# Shaping a minibinder against CbpM

An arginine stands among valines and leucines on one helix of the chaperone modulatory protein CbpM from Betaproteobacteria. It offers a binder both a charged tip to pair with and a long hydrocarbon stem to lean on.

The target sequence is: MRTPNQRHSHEEWEHTTEEVDLKIVQLAVMCNIRLLEPGVINRVLDNDTSLCHSDHQGAFEQLRGMVFLHYEIQKRLAGELGAADAAEVVARVRQHLLVRVGTQLGTPR

The starting binder has 72 residues and four helices: MSFLSDEDQLDLLFSLALRMYKKARGKDPEGRRIGKQFIKQLKEIDEEELQKQYPGVDPVEISKLVKAFKKL

Predicted starting complex, target first:
């Protein structure tokens, strides 16, 4: 295989994840939805339209779609990275954040 | 109701934190504004409240998460 399809697909999925995550935050702001409030993510996925004003229902639908897409992308990344299940994908993302924060603060112990 | 486990919900928040940290340090002014705003919200998280609201996740792991968020 010339350029491994797996590496190319991984890079494409990483880029797509960045755009999807940015859109999630932008759409949540548009809808005045605080994703950090416990339970709110599940209410978005459950199509709880009471979370936002009726004037923003189109943006809410897009937000719900982007959150679903985020998890589909994570599932695909797990396959590309050889992860056995969703828990391993989660562990890899968490580890990446912890390393990045440690490196930025000069304490990579 | 819960289609996502507590762990899955925290993983979205982790992913958003990583991306917004990158945007807050990037070249796009709108991305910087949105990223910094999101990071401020992350730093305001109450560790004990998060542990209470996500009982499906080891409270030690939540403590590590909140400590990492406060260092962003």
């Amino acid at each position: 295989m010339r350029t491994p399809n797996q590496r190319h697909s991984h890079e494409e999925w990483e880029h797509t994840t960045e755009e999807v995550d940015l859109k999630i935050v932008q759409l949540a702001v548009m809808c005045n939805i605080r994703l950090l409030e416990p339970g709110v993510i599940n209410r978005v996925l459950d199509n709880d339209t009471s979370l936002c004003h009726s004037d923003h229902q189109g943006a809410f639908e897009q937000l719900r779609g982007m959150v679903f897409l985020h998890y589909e992308i994570q599932k695909r990344l797990a396959g590309e990275l050889g992860a056995a299940d969703a828990a391993e994908v989660v562990a890899r993302v968490r580890q990446h954040l912890l390393v990045r924060v440690g490196t930025q603060l000069g304490t990579p112990r | 109701m819960s289609f996502l486990s507590d762990e899955d919900q925290l993983d979205l928040l982790f992913s958003l934190a990583l991306r917004m940290y990158k945007k807050a340090r990037g070249k796009d002014p709108e991305g910087r504004r949105i990223g910094k705003q999101f990071i401020k919200q992350l730093k305001e998280i109450d560790e004990e409240e998060l542990q209470k609201q996500y009982p499906g996740v080891d409270p030690v792991e939540i403590s590590k998460l909140v400590k990492a968020f406060k260092k962003l």

Every structure and effect on binding described here is a prediction model's presumably reasonable guess, and none has been measured.

That arginine is target Arg94, and the binder's first helix supplies most of the starting interface. Each mutant is made from the best design so far and compared with it. Mutations are always in the binder.

## 1. Position 38

We begin with aspartate in place of Phe38, which rests against target Val25 from the second helix. The mutant is predicted to fall far short of the starting design, and it has no reliable bound pose. Putting a charge where a ring covers nonpolar surface is probably costly, because a carboxylate prefers water.

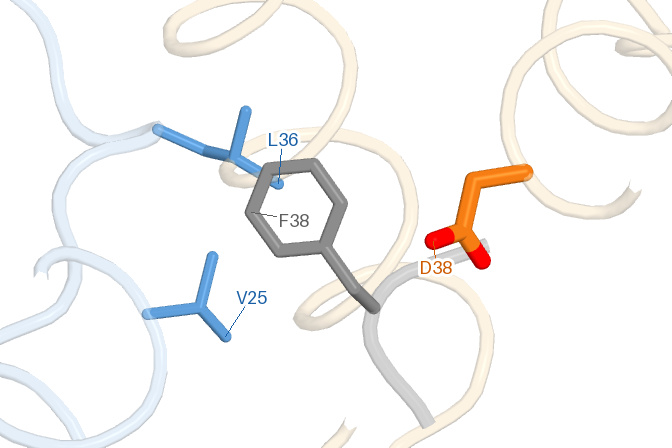
Aspartate in place of Phe38, overlaid on the earlier pose, with the old side chain gray, the new one orange and target Val25 and Leu36 blue. Here and below, any dashes link polar atoms that lie close in one sampled model; some don't hold up in repeat predictions, and the text doesn't count them.

## 2. Positions 18, 20, 41 and 65

Tyrosines go in place of Leu18, which touches target His96, and Met20, which touches target Leu22 and Val25. Leucine replaces the peripheral Gln41, and methionine the unengaged Leu65. With these mutations, the binder is expected to bind much worse. The model cannot place it with confidence. The rings may crowd the first helix's binding face, though no mutation is tested alone.

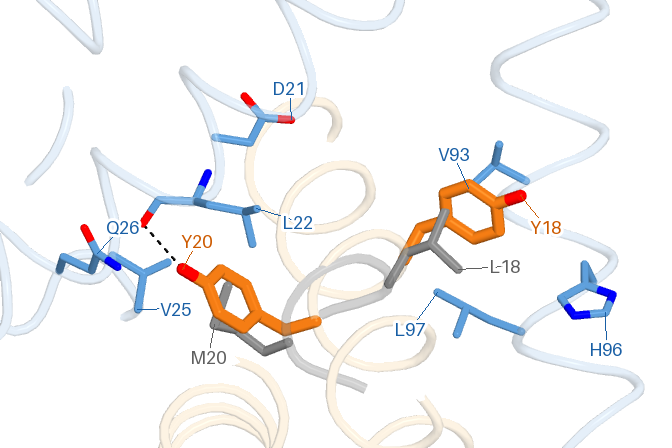
Tyrosines in place of Met20 and Leu18, with target Leu22, Val25 and His96.

## 3. Positions 7, 14, 42 and 53

This mutant has aspartate in place of Glu7 and tyrosine in place of Phe14, which meet target Arg94 by salt bridge and packing, respectively. Tyrosine also replaces Leu42, on target Leu36, and tryptophan replaces Gln53, on target Pro38. The model expects diminished binding. All three rings add contacts, but Asp7 hardly reaches the arginine, so the lost salt bridge may outweigh them.

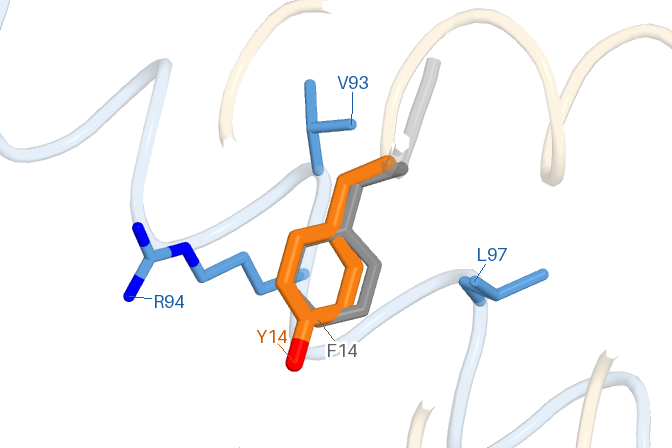
Tyrosine in place of Phe14, with target Val93, Arg94 and Leu97.

## 4. Position 11

Next comes tyrosine in place of Asp11, which touches target Val90 and forms a salt bridge with target Arg94. In the prediction, the binder underperforms the starting design. Tyr11 contacts target Val93 and hydrogen-bonds to target Gln74, while both this position and binder Phe14 lose the arginine. The ring may be too bulky here.

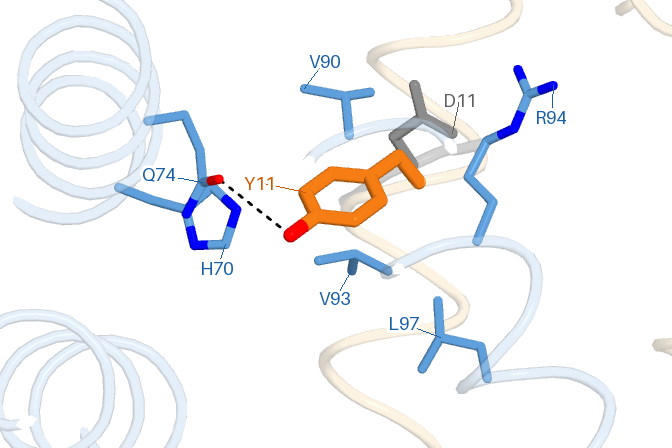
Tyrosine in place of Asp11, with target Gln74, Val90, Val93 and Arg94.

## 5. Positions 1, 12, 14 and 45

Glutamine goes in place of Leu12, which nestles among target Ile41, His70 and Tyr71. Threonine replaces Phe14, on target Arg94; leucine replaces Ile45, on target Leu36; and asparagine replaces the peripheral Met1. So altered, the binder is predicted to bind far more weakly. No trustworthy pose emerges. A polar amide in the largely nonpolar niche of Leu12 is one plausible cause.

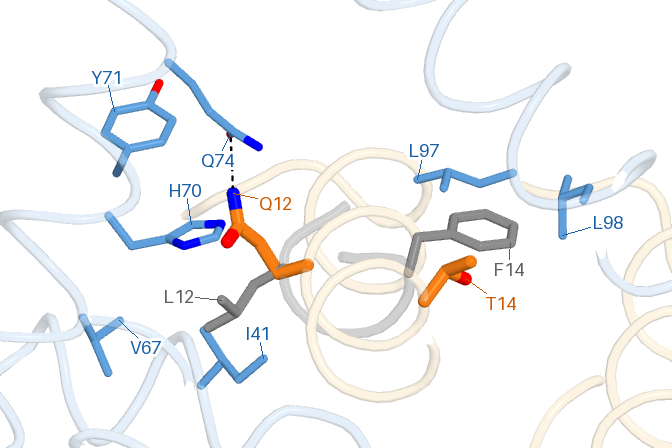
Glutamine in place of Leu12 and threonine in place of Phe14, with target Ile41, His70, Tyr71 and Leu97.

## 6. Positions 4, 9, 15 and 38

Phenylalanine goes in place of Leu4, which lies against target Asn42, Leu45 and Tyr71, and histidine in place of Gln9, beside target Ile41 and Asn42. Glutamine replaces Ser15, a hydrogen-bond partner of target Asp21, and tryptophan replaces Phe38, on target Val25. The model expects greatly diminished binding and finds no dependable pose. Every replacement is larger, which suggests overcrowding.

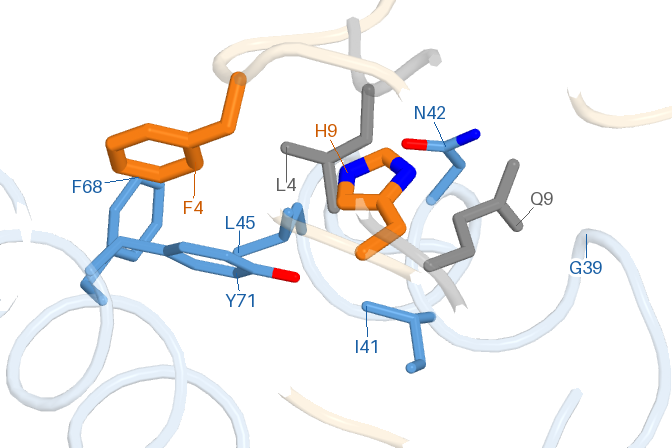
Histidine in place of Gln9 and phenylalanine in place of Leu4, with target Ile41, Asn42, Leu45 and Tyr71.

## 7. Positions 4, 7, 20 and 23

Here tyrosine stands in place of Leu4, by target Leu45 and Tyr71, and aspartate in place of Glu7, the partner of target Arg94. Arginine replaces Met20 and glutamine replaces Lys23, both on target Leu22. The mutant is predicted to trail the starting design badly, and its placement is uncertain. Charge at the nonpolar contact of Met20 could contribute, as could the shorter acid.

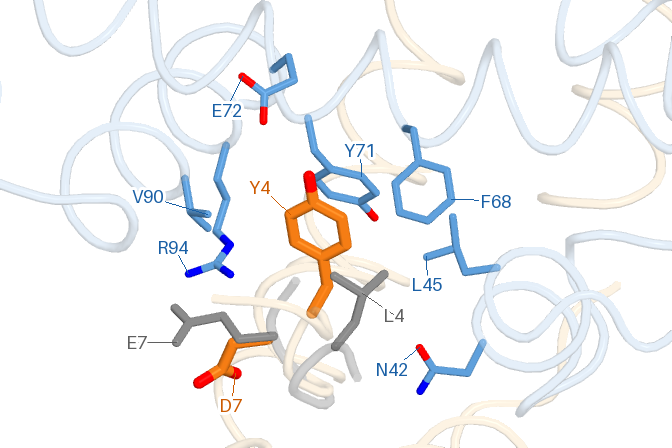
Tyrosine in place of Leu4 and aspartate in place of Glu7, overlaid on the earlier pose, with target Leu45, Tyr71 and Arg94.

## 8. Position 1

Serine goes in place of Met1, which only grazes target Asn42 and Asp46. With this mutation, the binder is predicted to bind better. Ser1 makes little contact itself, but binder Phe3 now settles against target Asp46, perhaps because a smaller terminal residue leaves it room. Ser1 is carried forward.

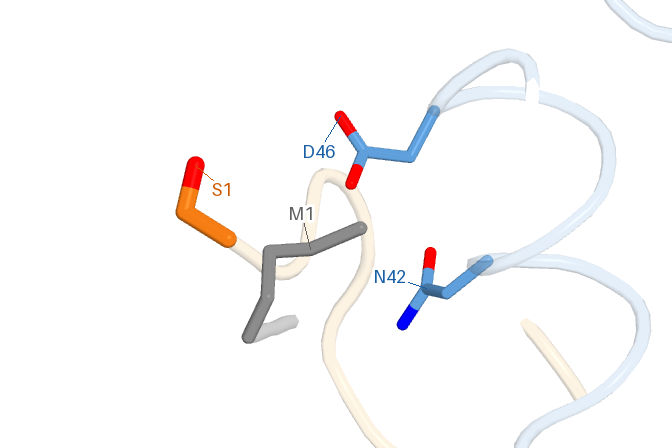
Serine in place of Met1, with target Asn42 and Asp46.

## 9. Position 65

On the fourth helix, tyrosine goes in place of Leu65, which now brushes target Arg94 and Leu98. The model expects essentially unaltered binding. Tyr65 lies against both and reaches target Leu97, but binder Phe14 loses its contact with that residue. Gains and losses may cancel, and Leu65 stays.

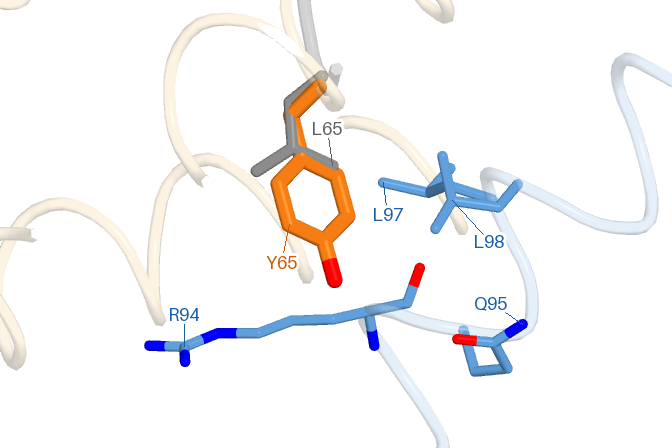
Tyrosine in place of Leu65, with target Arg94, Leu97 and Leu98.

## 10. Positions 11, 14, 61 and 68

Asparagine goes in place of Asp11, which pairs with target Arg94, and leucine in place of Phe14, on target Arg94 and Leu97. Phenylalanine replaces the unengaged Glu61, and isoleucine replaces Ala68, on target Val101. The binder is predicted to outperform the best design so far.

Asn11 trades the salt bridge for a hydrogen bond to the backbone of target Val90 and packing against target Val93 and Arg94. Leu14 meets target Leu97, Leu98 and Val101, Phe61 leans on the arginine, and Ile68 keeps the valine contact. Better coverage of this largely nonpolar helix is a likely reason. The credit belongs to the group, and all four are carried forward.

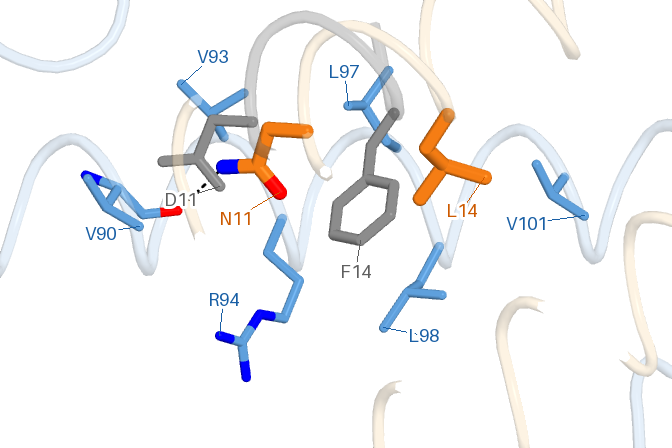
Asparagine in place of Asp11 and leucine in place of Phe14, with target Val90, Arg94, Leu97 and Val101.

## 11. Positions 11, 14, 42 and 61

Methionine goes in place of Asn11 and glutamine in place of Phe61, both on target Arg94. Isoleucine replaces Leu14, on target Leu97, Leu98 and Val101, and threonine replaces Leu42, on target Leu36. This binder is expected to bind worse. Met11 lacks the backbone hydrogen bond, Gln61 leaves the arginine, and Ile14 keeps only target Leu97, although Thr42 holds its contact. Thinner nonpolar packing may be responsible.

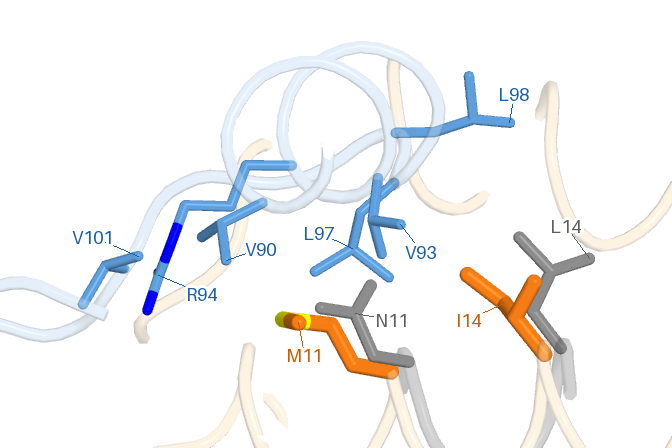
Methionine in place of Asn11 and isoleucine in place of Leu14, with target Val93, Arg94 and Leu97.

## 12. Positions 16, 42, 54 and 71

Lysines go in place of Leu16, which sits against target Asp21, Ile24 and Val25, and Tyr54, on target Pro38. Methionine replaces Leu42, on target Leu36, and alanine the peripheral Lys71. The model expects sharply reduced binding and settles on no convincing pose. Burying Lys16 against nonpolar residues is a likely liability, despite the nearby acid.

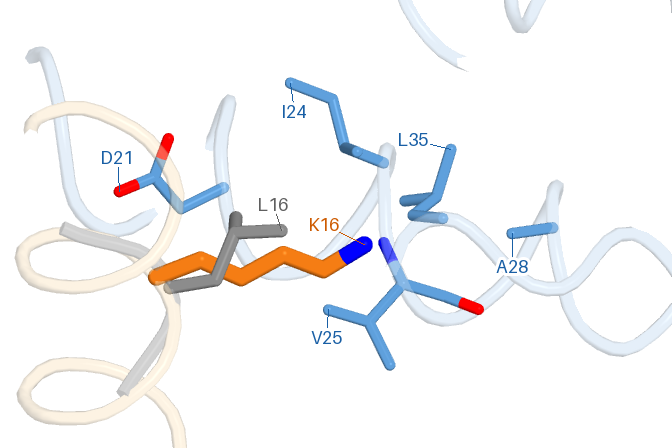
Lysine in place of Leu16, overlaid on the earlier pose, with target Asp21, Ile24 and Val25.

## 13. Position 53

Leucine goes in place of Gln53, which touches target Pro38 from the third helix. The binder is predicted to perform like the best design so far. Leu53 covers the same proline, suggesting that this contact does not need an amide. Gln53 stays.

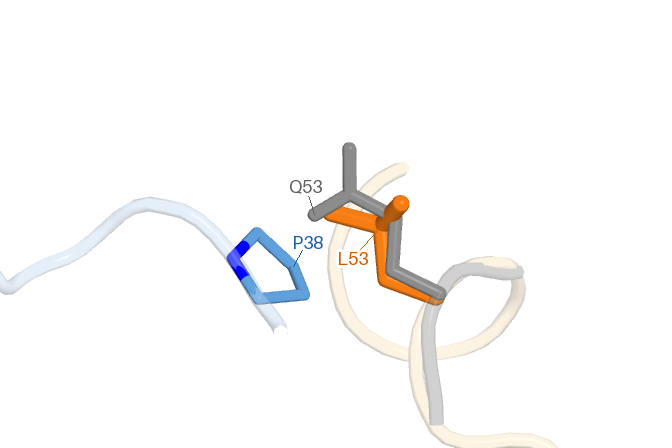
Leucine in place of Gln53, with target Pro38.

## 14. Positions 12, 14, 18 and 41

Isoleucines go in place of Leu12, on target Ile41, His70 and Tyr71, and Leu18, now on target Arg100, Val101 and Gln104. Alanine replaces Leu14, on target Leu97, Leu98 and Val101, and arginine replaces Gln41, which skims target Arg34. The result is expected to bind much worse.

Ile12 loses target Tyr71, Ala14 keeps only target Leu97, and Ile18 shifts to target His96 and Leu97. Arg41 brings a like charge near target Arg34. Poorer packing and repulsion probably add up.

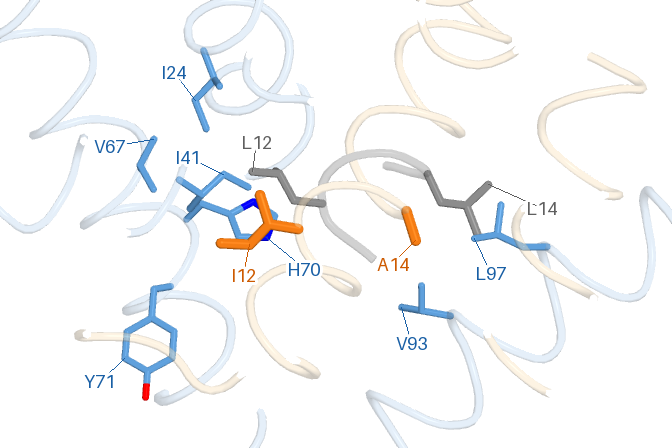
Isoleucine in place of Leu12 and alanine in place of Leu14, with target Ile41, His70, Tyr71 and Leu97.

## 15. Positions 9, 19, 54 and 64

Glutamine goes in place of Arg19, which forms salt bridges with target Glu14 and Asp21. Serine replaces Gln9, phenylalanine replaces Tyr54 and proline replaces Lys64, which touch target Ile41, Pro38 and Leu98, respectively. The model expects greatly weakened binding. The salt bridges vanish, and the other three positions loosen or lose contact. Lost charge pairing probably matters, and proline may also distort the fourth helix.

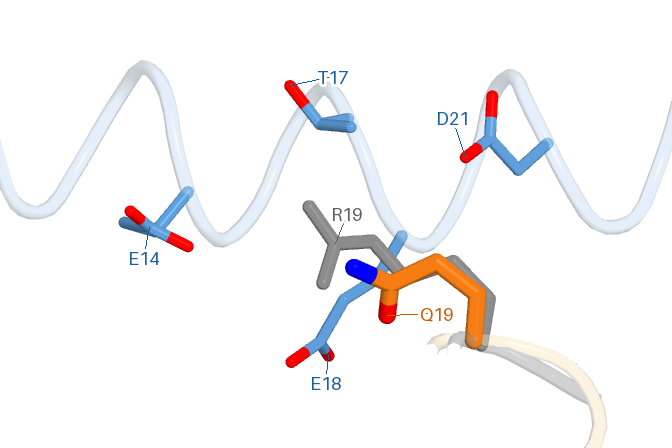
Glutamine in place of Arg19, with target Glu14, Glu18 and Asp21.

## 16. Positions 11, 30, 34 and 61

Serine goes in place of Asn11 and tryptophan in place of Phe61, both on target Arg94. Phenylalanine replaces Ile34, on target Val25 and Gln26, and tyrosine the peripheral Glu30. The prediction puts this mutant far below the best design so far. Phe34 and Trp61 keep the old contacts, Tyr30 has no steady partner, and Ser11 nearly loses touch. Serine may be too small, though its share is unknown.

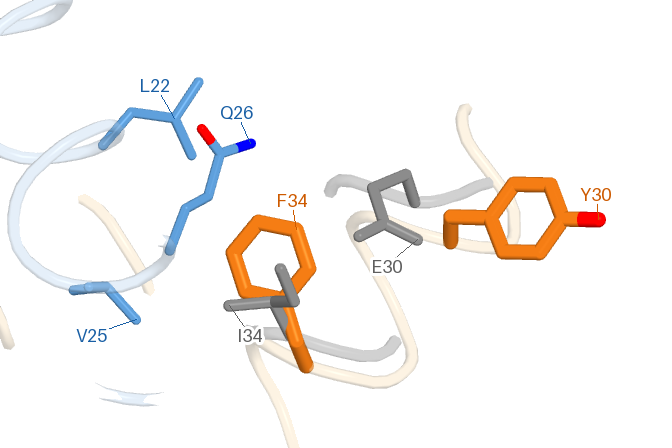
Phenylalanine in place of Ile34 and tyrosine in place of Glu30, with target Leu22, Val25 and Gln26.

## 17. Position 23

Valine goes in place of Lys23, which lies against target Leu22. Given this mutation, the binder is expected to bind better. Val23 scarcely reaches the leucine, so its own contacts do not explain the gain. The helix may settle differently: binder Leu18 and Arg19 gain hydrogen bonds with target Gln104 and Glu18, respectively, while some packing elsewhere is lost. Val23 is carried forward.

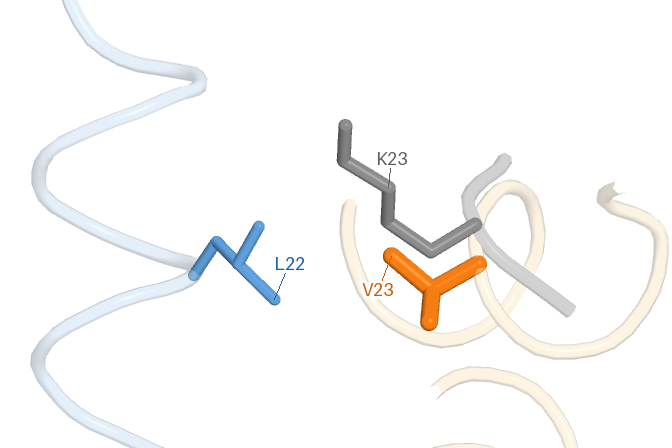
Valine in place of Lys23, with target Leu22.

## 18. Position 11

Leucine goes in place of Asn11, which hydrogen-bonds to the backbone of target Val90 and touches target Val93, Arg94 and Leu97. The model expects about the same binding. Leu11 keeps the packing without the hydrogen bond, so added nonpolar surface may compensate. Asn11 stays.

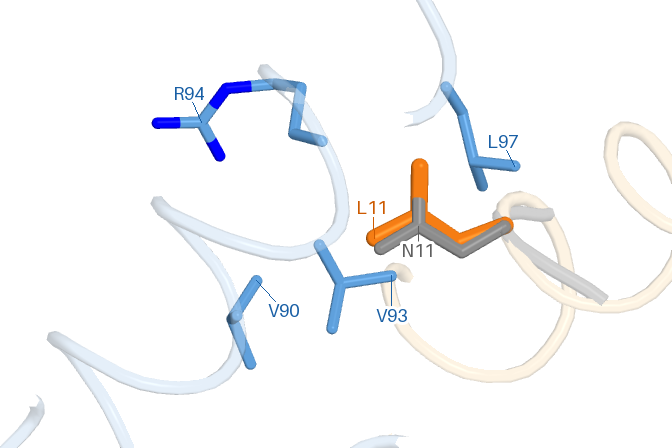
Leucine in place of Asn11, with target Val90, Val93, Arg94 and Leu97.

## 19. Positions 4, 23, 54 and 61

Threonine goes in place of Leu4, on target Leu45 and Tyr71, and methionine in place of Phe61, on target Arg94. Alanine replaces Val23 and tryptophan replaces Tyr54, both at the interface's edge. The binder is predicted to fall far behind the best design so far.

Thr4 adds a hydrogen bond to target Asn42 but loses target Leu45, Met61 only grazes the arginine, and Ala23 disengages. Trp54 gains packing against target Pro38, apparently too little to offset the losses.

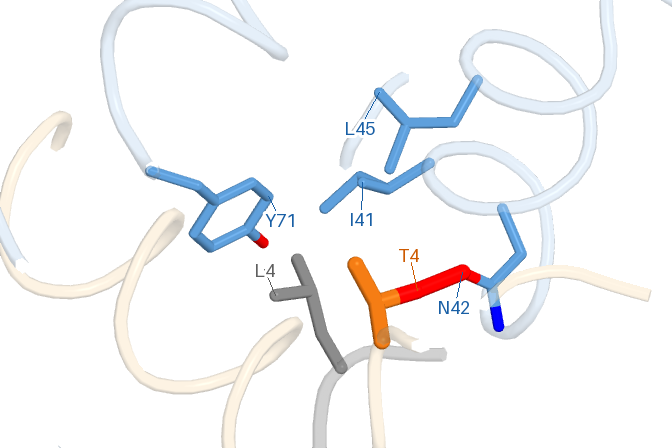
Threonine in place of Leu4, with target Asn42, Leu45 and Tyr71.

## What CbpM wants from a binder

The best design overall carries Ser1, Asn11, Leu14, Val23, Phe61 and Ile68. Its interface is modelled with confidence, and it is predicted to bind far better than the start.

Its sequence is: SSFLSDEDQLNLLLSLALRMYKVARGKDPEGRRIGKQFIKQLKEIDEEELQKQYPGVDPVFISKLVKIFKKL

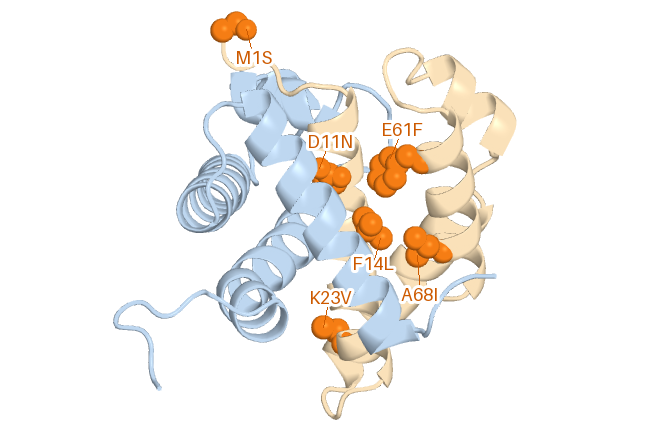
The final complex, with the target pale blue, the binder pale orange and side chains that differ from the start as orange spheres.

The predictions favor a first helix with a face of medium-sized nonpolar side chains. Binder Leu12, Leu13, Leu16 and Met20 cover the surface around target Val25, Leu36, Ile41 and Tyr71, supported by binder Leu4 and Phe38. Binder Leu14, Leu18 and Ile68 gather around target Val101.

Polar partners border this core. Binder Glu7 pairs with target Arg94, which binder Phe61 also covers, while binder Ser15, Arg19 and Lys22 meet the acidic stretch from target Glu14 to Asp21. In the binder, position 11 accepts asparagine or leucine, and the model prefers serine to methionine at position 1 and valine to lysine at position 23.

The predictions argue directly against aspartate at binder position 38 and tyrosine at 11. Less certainly, because those mutations come in groups, they disfavor charged, polar or oversized residues in the core, shortening Glu7, neutralizing Arg19, and placing positive charge beside target Arg34. Overall, they favor side chains that fit the site and preserve their neighbors' packing over those that merely add bulk.